Scientist: A tryptophan at the very end of the target chain lies against two helices of a 72-residue minibinder. The target is a restriction endonuclease type IV Mrr domain-containing protein from Methanomicrobia.

Its sequence is: MNFEHALVRAFNRFFEEAGVHAVAFRLKQSRFAPQVMDVLVDSRFPEYYLAVECKSLDARKAGCLYFRQHFSVASGEHQLDREDRFVQASGRSGLLAVELRWGGGRTKEAHMLPWTAVMDAYRSGQAGLTMEGIVSYPALGRQAGQYLISHELISRLHSIRPPDPQEEIEPDGADADW

The starting binder is: MDVEKMSYEELMELLKSKINKRYSENNAEALIRLLSRLPKKKDLIKFRRIMAKGRKTAREAIRILIKMIRAQ

Modelled complex:
Amino acid sequence: MNFEHALVRAFNRFFEEAGVHAVAFRLKQSRFAPQVMDVLVDSRFPEYYLAVECKSLDARKAGCLYFRQHFSVASGEHQLDREDRFVQASGRSGLLAVELRWGGGRTKEAHMLPWTAVMDAYRSGQAGLTMEGIVSYPALGRQAGQYLISHELISRLHSIRPPDPQEEIEPDGADADW
Amino acid sequence: MDVEKMSYEELMELLKSKINKRYSENNAEALIRLLSRLPKKKDLIKFRRIMAKGRKTAREAIRILIKMIRAQ
């Protein structure tokens, strides 16, 4: 199952189980009706009115999700610029979902990044999102090989404070008593 | 504490405890997830030894774990 399908399943299972009035669905790309985002979530509740871009990355090799390499350019426009226009015009909250594939018998994992964090990195001229950065954003749960969405995850994603992987070590932990 | 005599599970819980004491909730969560991908006790001992050499930021510790995971 590809990542986009797995994500739609995870959202809709969560909505059914938690009684949330929302629906997730995929847009299929065609040359006559260009797709703008991989997964949409429709809801009258703003916290579930979402647009999600999906990337699946080989974590064994990739040091970064590169804006030049891992995103397309169409008609001279970068994918993120086109998608940001859709996010702004639609009123949806944007997300980037990144699946990390560690290979072999090891479990895949996925992280959700707020769209504002992605666009800030992109517009500031960073080459991409580092692996260290990606793994510091909230992870989806996993159960029986399926991704899990929760109220906690959604609430964390609407917070404006990104994780800080370079924060200082707490004073109580300052001793290197490992 | 003699980590050589600990089981993998005992050592894992010790390292998780140390991570939770030293780092913020979000960074500790990330570190523990990555640490849990190391399959062997010897890898946990190696990580502990590297961390004991000096203070590491969360970003430095994450980078160490990613490198160790890739070496599997």
């Amino acid at each position: 199952m590809n990542f986009e399908h797995a994500l739609v399943r995870a959202f809709n299972r969560f909505f059914e189980e938690a009684g949330v009035h929302a629906v997730a669905f995929r847009l299929k790309q065609s040359r006559f009706a260009p797709q703008v985002m991989d997964v949409l979530v429709d809801s009258r509740f703003p916290e579930y009115y979402l647009a999600v871009e999906c990337k699946s990355l080989d974590a064994r090799k990739a040091g970064c999700l590169y804006f030049r390499q891992h995103f397309s350019v169409a008609s001279g426009e970068h994918q993120l610029d086109r998608e940001d226009r859709f996010v702004q015009a639609s009123g949806r909250s944007g997300l980037l979902a990144v699946e990390l594939r560690w290979g072999g018998g090891r479990t895949k994992e996925a992280h959700m990044l707020p769209w504002t964090a992605v666009m800030d990195a992109y517009r500031s001229g960073q080459a991409g999102l580092t692996m260290e950065g990606i793994v510091s954003y909230p992870a989806l749960g996993r159960q029986a090989g399926q991704y899990l969405i929760s109220h906690e995850l959604i609430s964390r994603l609407h917070s404006i404070r990104p994780p800080d992987p370079q924060e200082e070590i707490e004073p109580d932990g300052a001793d290197a008593d490992w | 504490m003699d980590v050589e005599k600990m089981s993998y599970e005992e050592l894992m819980e010790l390292l998780k405890s140390k991570i939770n004491k030293r780092y913020s909730e979000n960074n500790a969560e990330a570190l523990i997830r990555l640490l849990s991908r190391l399959p062997k006790k010897k890898d946990l001992i190696k990580f502990r030894r590297i961390m004991a050499k000096g203070r590491k930021t969360a970003r430095e510790a994450i980078r160490i774990l990613i490198k160790m995971i890739r070496a599997q």

How do they meet?

Colleague: The structures and binding changes here all come from computation, and none is measured. That tryptophan, W178, rests against binder L15, K18 and I19 in helix 1 and R48 and M51 in helix 3. Helix 2 reaches target R156, E109 and W102, while helix 4 covers W102, M131, E132 and V135. Numbers above 72 always belong to the target, and lower ones to the binder unless I say otherwise. Each candidate is compared with the parent, the best design so far.

Scientist: What does R48Y do in helix 3?

Colleague: It is predicted to be advantageous and becomes the parent. Like the arginine, the tyrosine lies against W178 and makes a hydrogen bond to it involving backbone. An aromatic ring may be the better partner for tryptophan. The gain comes even though A58 and R59 lose their contacts with target P165.

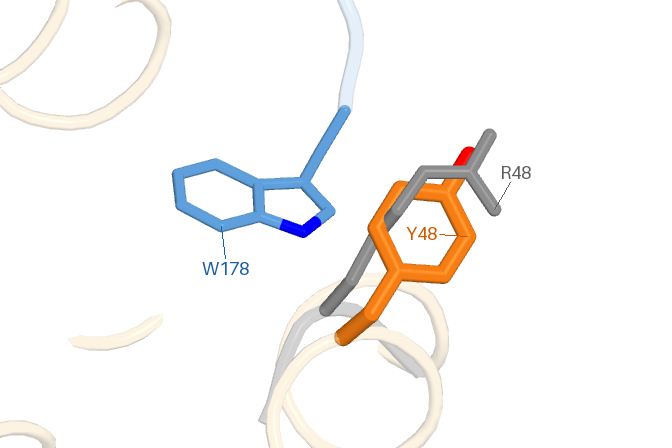
R48Y beside target W178, with the old side chain gray, the new one orange and the target blue. The close-ups each come from a single predicted structure, whose polar contacts are dashed; only those that persist from model to model count as bonds in the text.

Scientist: And F47L, next door?

Colleague: That candidate is predicted to bind worse, so F47 stays. Phenylalanine only grazes W178, and leucine makes no lasting target contact. The ring may help shape the binder around the tryptophan.

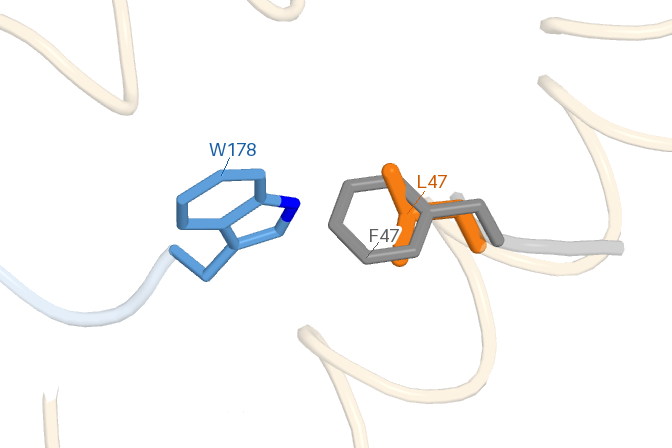
F47L with target W178.

Scientist: What about A58E in helix 4?

Colleague: It is predicted to be very damaging. In the parent, alanine sits against target E168, whereas the candidate cannot be placed reliably on the target. A larger side chain may not fit, and a negative charge beside E168 could add repulsion.

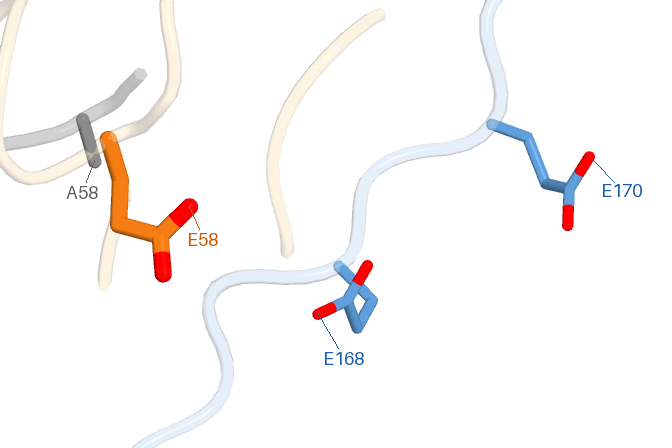
A58E with target E168 and E170.

Scientist: How does Y48T/R63N fare?

Colleague: The pair is computed to be highly unfavorable. It removes both the ring against W178 and the helix 4 arginine that forms a salt bridge with target E132. No dependable arrangement emerges, and the blame cannot be divided between the edits.

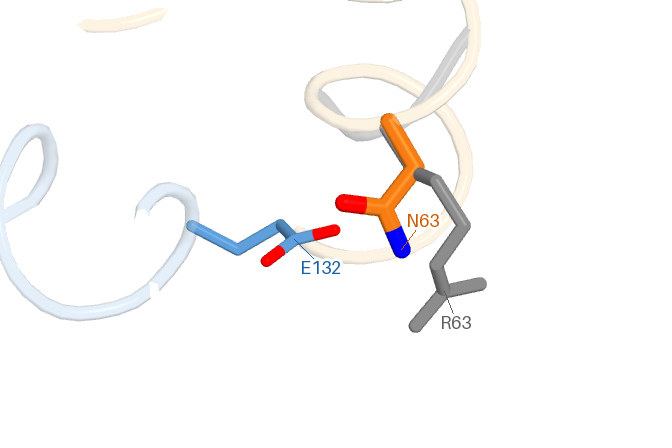
R63N laid onto the parent's pose, with target E132.

Scientist: What happens with A58I?

Colleague: It is predicted to bind far worse. Alanine's packing against E168 gives way to an uncertain complex. Since both a charged and a hydrophobic replacement fare badly, size is a likelier common cause than charge.

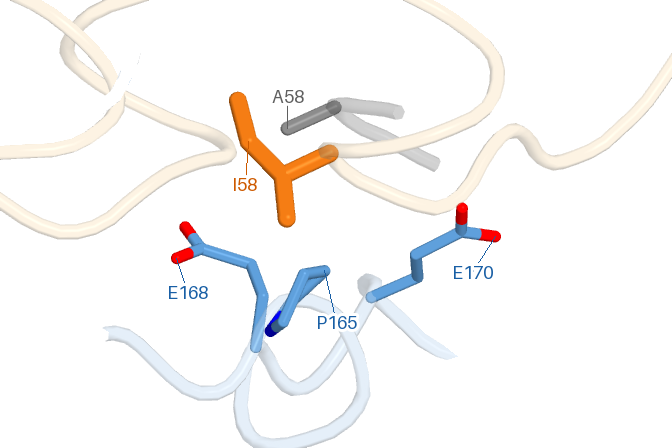
A58I with target P165, E168 and E170.

Scientist: And E29H in helix 2?

Colleague: That edit is predicted to be harmful. Glutamate forms a salt bridge with target R156, while histidine finds no steady partner. Being mostly neutral, it probably cannot replace that attraction.

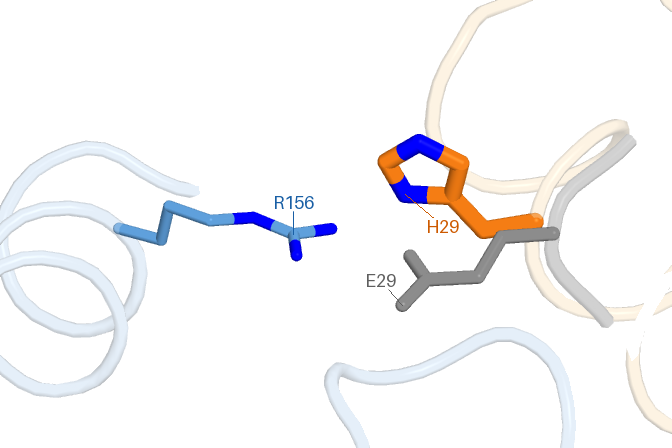
E29H with target R156.

Scientist: What of P39W, in the loop after helix 2?

Colleague: It is predicted to be severely damaging. Proline has no persistent target contact, yet with tryptophan the binder's placement becomes unclear. The contacts don't explain this, though the loop may need proline's restricted backbone.

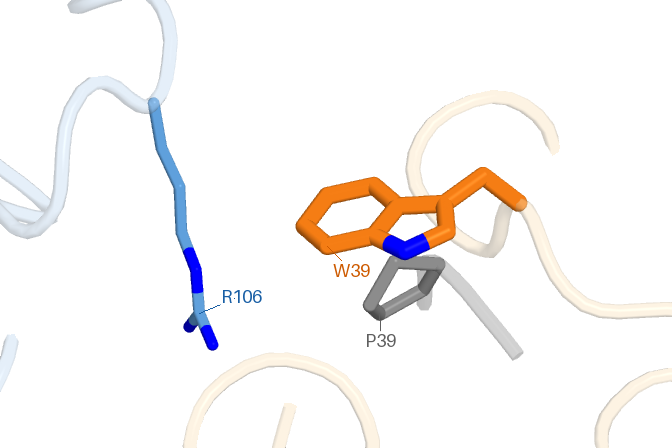
P39W with target R106.

Scientist: How about Q72R, at the binder's tip?

Colleague: It is computed to be unfavorable. Glutamine just brushes target R106, and arginine puts another positive charge close to it. Repulsion is the likely cost.

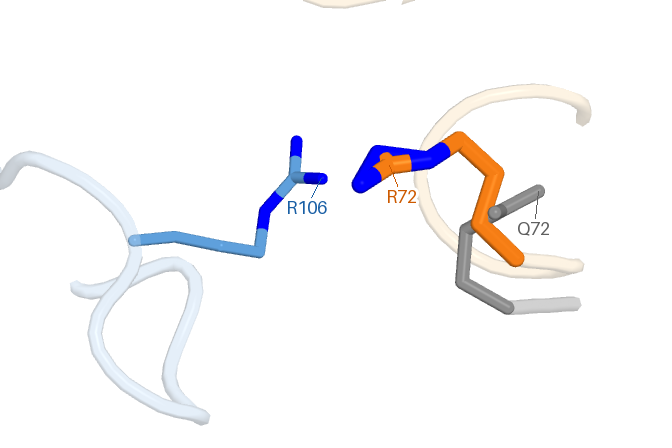
Q72R with target R106.

Scientist: What does L34P do in helix 2?

Colleague: This candidate is predicted to bind much worse. Leucine lightly touches target W102 and V135, and the proline version has no trustworthy fit. Proline lacks the backbone hydrogen that a helix uses for bonding, so it may distort the segment carrying E29 and R37.

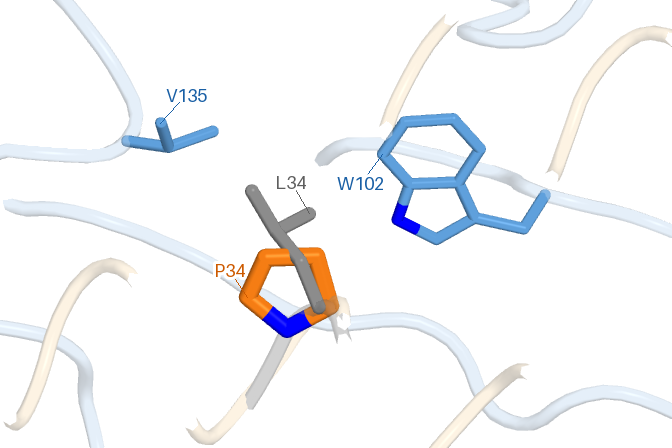
L34P laid onto the parent's pose, with target W102 and V135.

Scientist: And T57R, in the loop before helix 4?

Colleague: It is predicted to be very harmful. Threonine skims target E168, so arginine might seem a natural partner, but the model cannot settle on a complex. Perhaps this turn needs a short side chain more than a complementary charge.

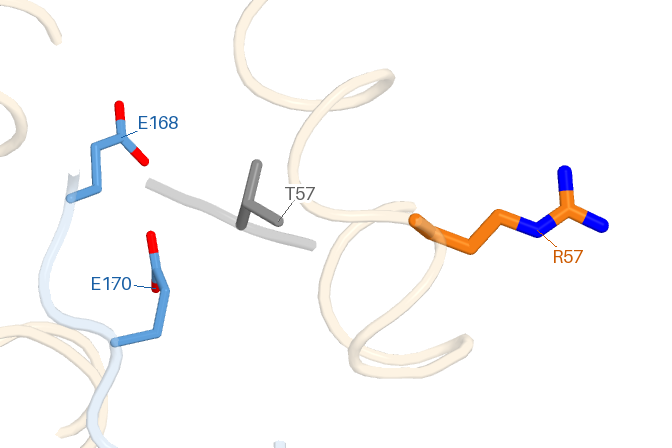
T57R laid onto the parent's pose, with target E168 and E170.

Scientist: What comes of A52Y/R70Y?

Colleague: Together they are computed to be strongly unfavorable. In the parent, A52 in helix 3 just reaches W178, while R70 in helix 4 hydrogen-bonds to the backbone of target A59 and A62 and leans on target R60. With the tyrosines, the binding geometry is unresolved. Either ring could crowd its site.

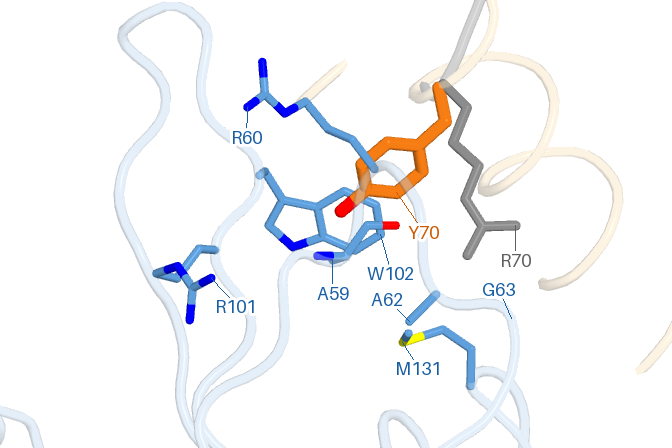
R70Y laid onto the parent's pose, with target residues including A59, R60, A62 and W102.

Scientist: What about R55K, in the loop after helix 3?

Colleague: It is predicted to be helpful and joins R48Y in the parent. Arginine's salt bridge with target D172 gives way to a glancing lysine contact with E170, and T57 gains packing against E167. Losing a salt bridge would normally be a cost, so the benefit may lie in how the loop settles against the target's acidic tail.

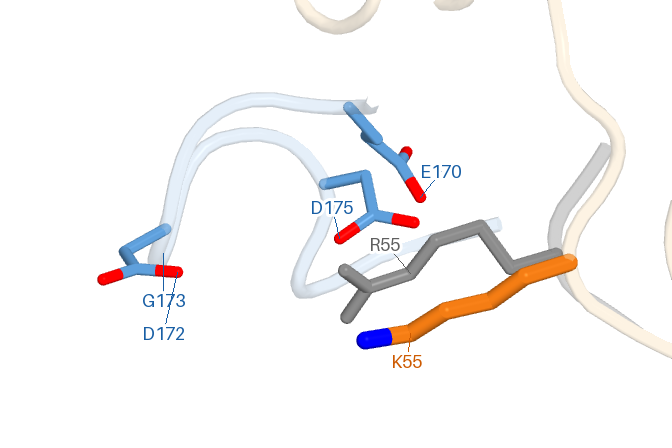
R55K with target E170, D172, G173 and D175.

Scientist: And L38H, just past helix 2?

Colleague: This candidate is predicted to bind better, and the edit is carried forward. Neither leucine nor histidine keeps a contact with the target, and the packing of T57 against E167 disappears. The contacts offer no explanation for the gain.

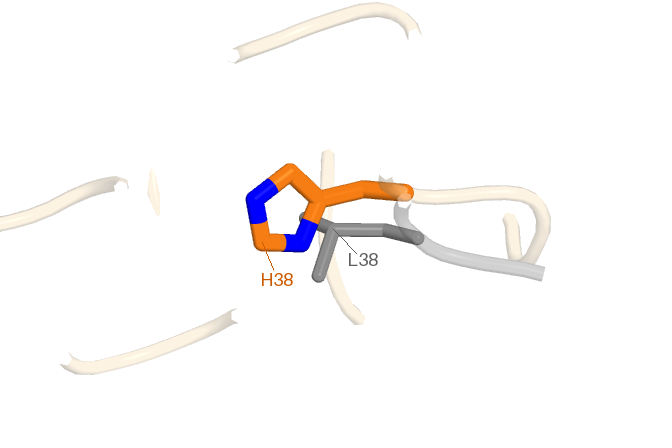
L38H, with no target residue near enough to draw.

Scientist: How does I62K do in helix 4?

Colleague: It is predicted to be highly damaging. Isoleucine rests against target E132 and V135. Lysine keeps the E132 contact and adds a hydrogen bond to S136, but loses V135, while binder R70 loses a hydrogen bond to the backbone of target R60. The new polar contact apparently cannot repay the lost hydrophobic packing.

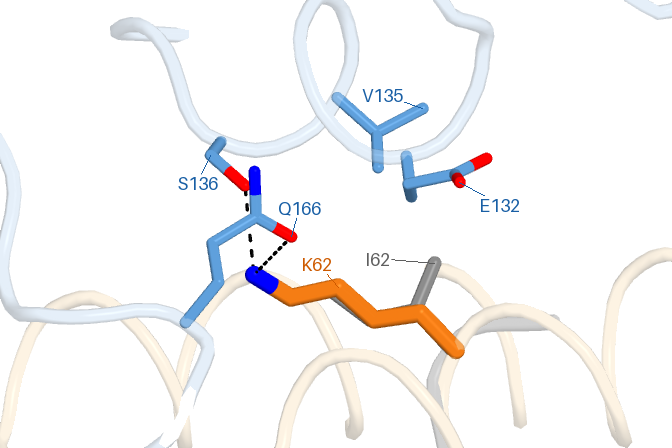
I62K with target E132, V135, S136 and Q166.

Scientist: What does F47Y give?

Colleague: Binding is predicted to be far worse. Phenylalanine is at the fringe of W178, and adding a hydroxyl leaves the binder without a convincing position. Taken with F47L, this suggests a need for a ring without a polar tip, perhaps for the binder's own packing.

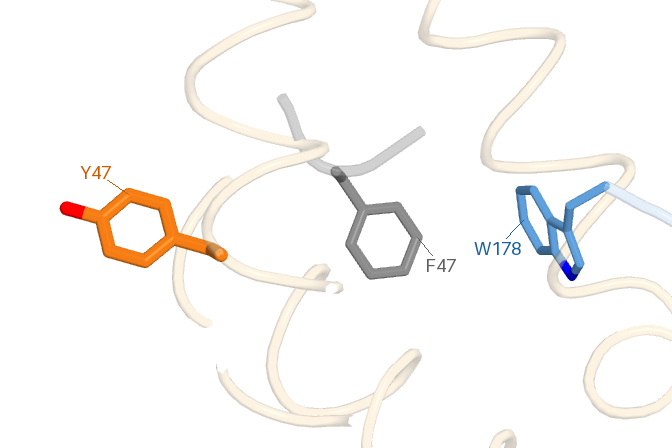
F47Y laid onto the parent's pose, with target W178.

Scientist: And A30G/R70K?

Colleague: That combination is predicted to be very harmful. A30 in helix 2 faintly contacts V135 and S136, and R70 hydrogen-bonds to the backbone of target A59, R60 and A62. The candidate's contacts are too uncertain to read. Glycine could loosen the helix, or lysine could fail to reproduce those bonds, but neither edit is isolated.

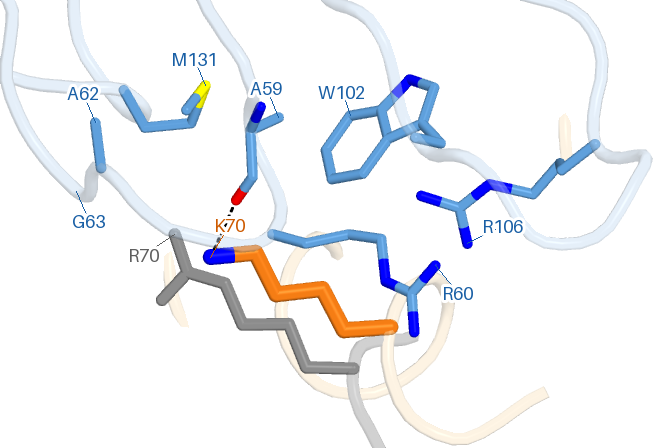
R70K with target residues including A59, R60, A62 and W102.

Scientist: What happens with I62L/R70Q?

Colleague: The pair is computed to be favorable, and both edits enter the parent. Leucine preserves isoleucine's packing against E132 and V135. Glutamine keeps the hydrogen bonds to the backbone of target A59 and A62, gives up the one to target R60, and lies against target R60 and K61. Binder I66 also gains contact with E132. Both edits seem to preserve the useful chemistry, though neither can take the credit alone.

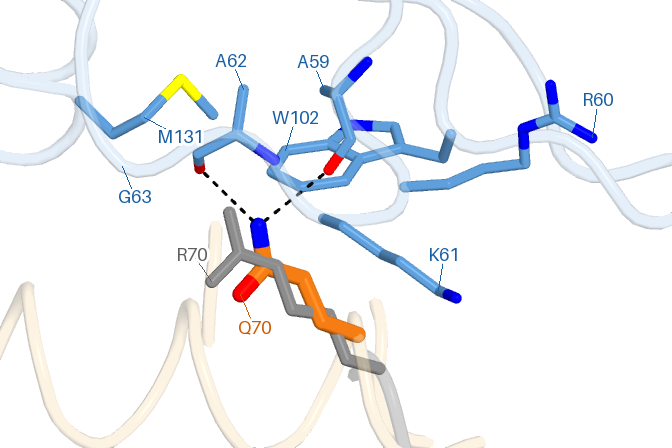
R70Q with target residues including A59, R60, K61 and A62.

Scientist: What about A30I?

Colleague: It is predicted to bind much worse, so alanine stays. Its slight contact with V135 and S136 might suggest space to fill, but isoleucine yields no credible complex. A bulky, branched side chain may not fit between the binder and target helices.

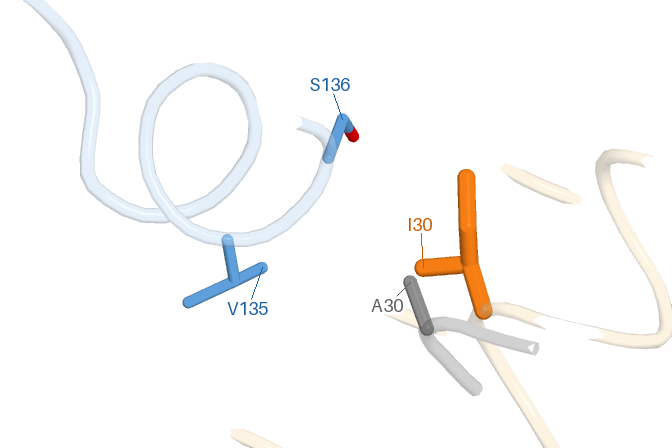
A30I with target V135 and S136.

Scientist: Which design comes out best overall?

Colleague: The one carrying L38H/R48Y/R55K/I62L/R70Q. It is predicted to bind far better than the start, and its interface is modelled with confidence.

Its sequence is: MDVEKMSYEELMELLKSKINKRYSENNAEALIRLLSRHPKKKDLIKFYRIMAKGKKTAREALRILIKMIQAQ

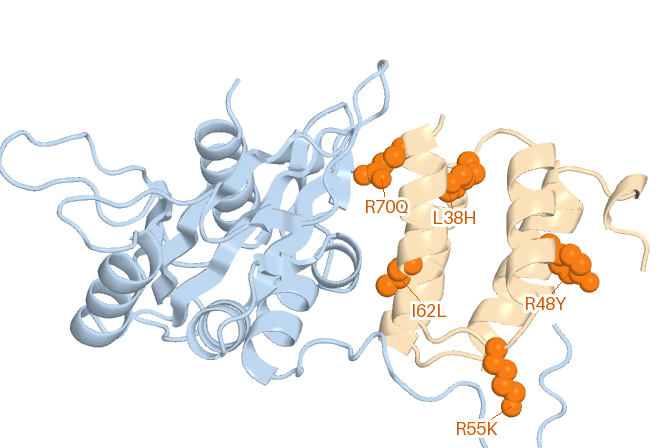
The final complex, with the target pale blue, the binder pale orange and the side chains that differ from the start as orange spheres.

Scientist: So what does this target want from a binder?

Colleague: The predictions favor a cradle for W178 built from L15, K18, M51, A52 and an aromatic Y48. They also favor hydrophobic side chains at 34, 62, 66 and 69 against target W102, M131 and V135, with R59 and R63 lying against E132. Around these, charges are matched, E29 with target R156 and R37 with target E109. Position 70 offers hydrogen bonds to the backbone of target A59 and A62, which glutamine does alongside L62. R22, N27 and K55 meet the target's tail, and histidine is preferred at 38 for reasons the contacts leave open.

The predictions disfavor bulk at 30, 57 and 58, positive charge at 62 or 72, loss of the acid at 29, and proline at 34 within helix 2. They also favor keeping P39 and F47, which seem to matter despite having little or no contact with the target.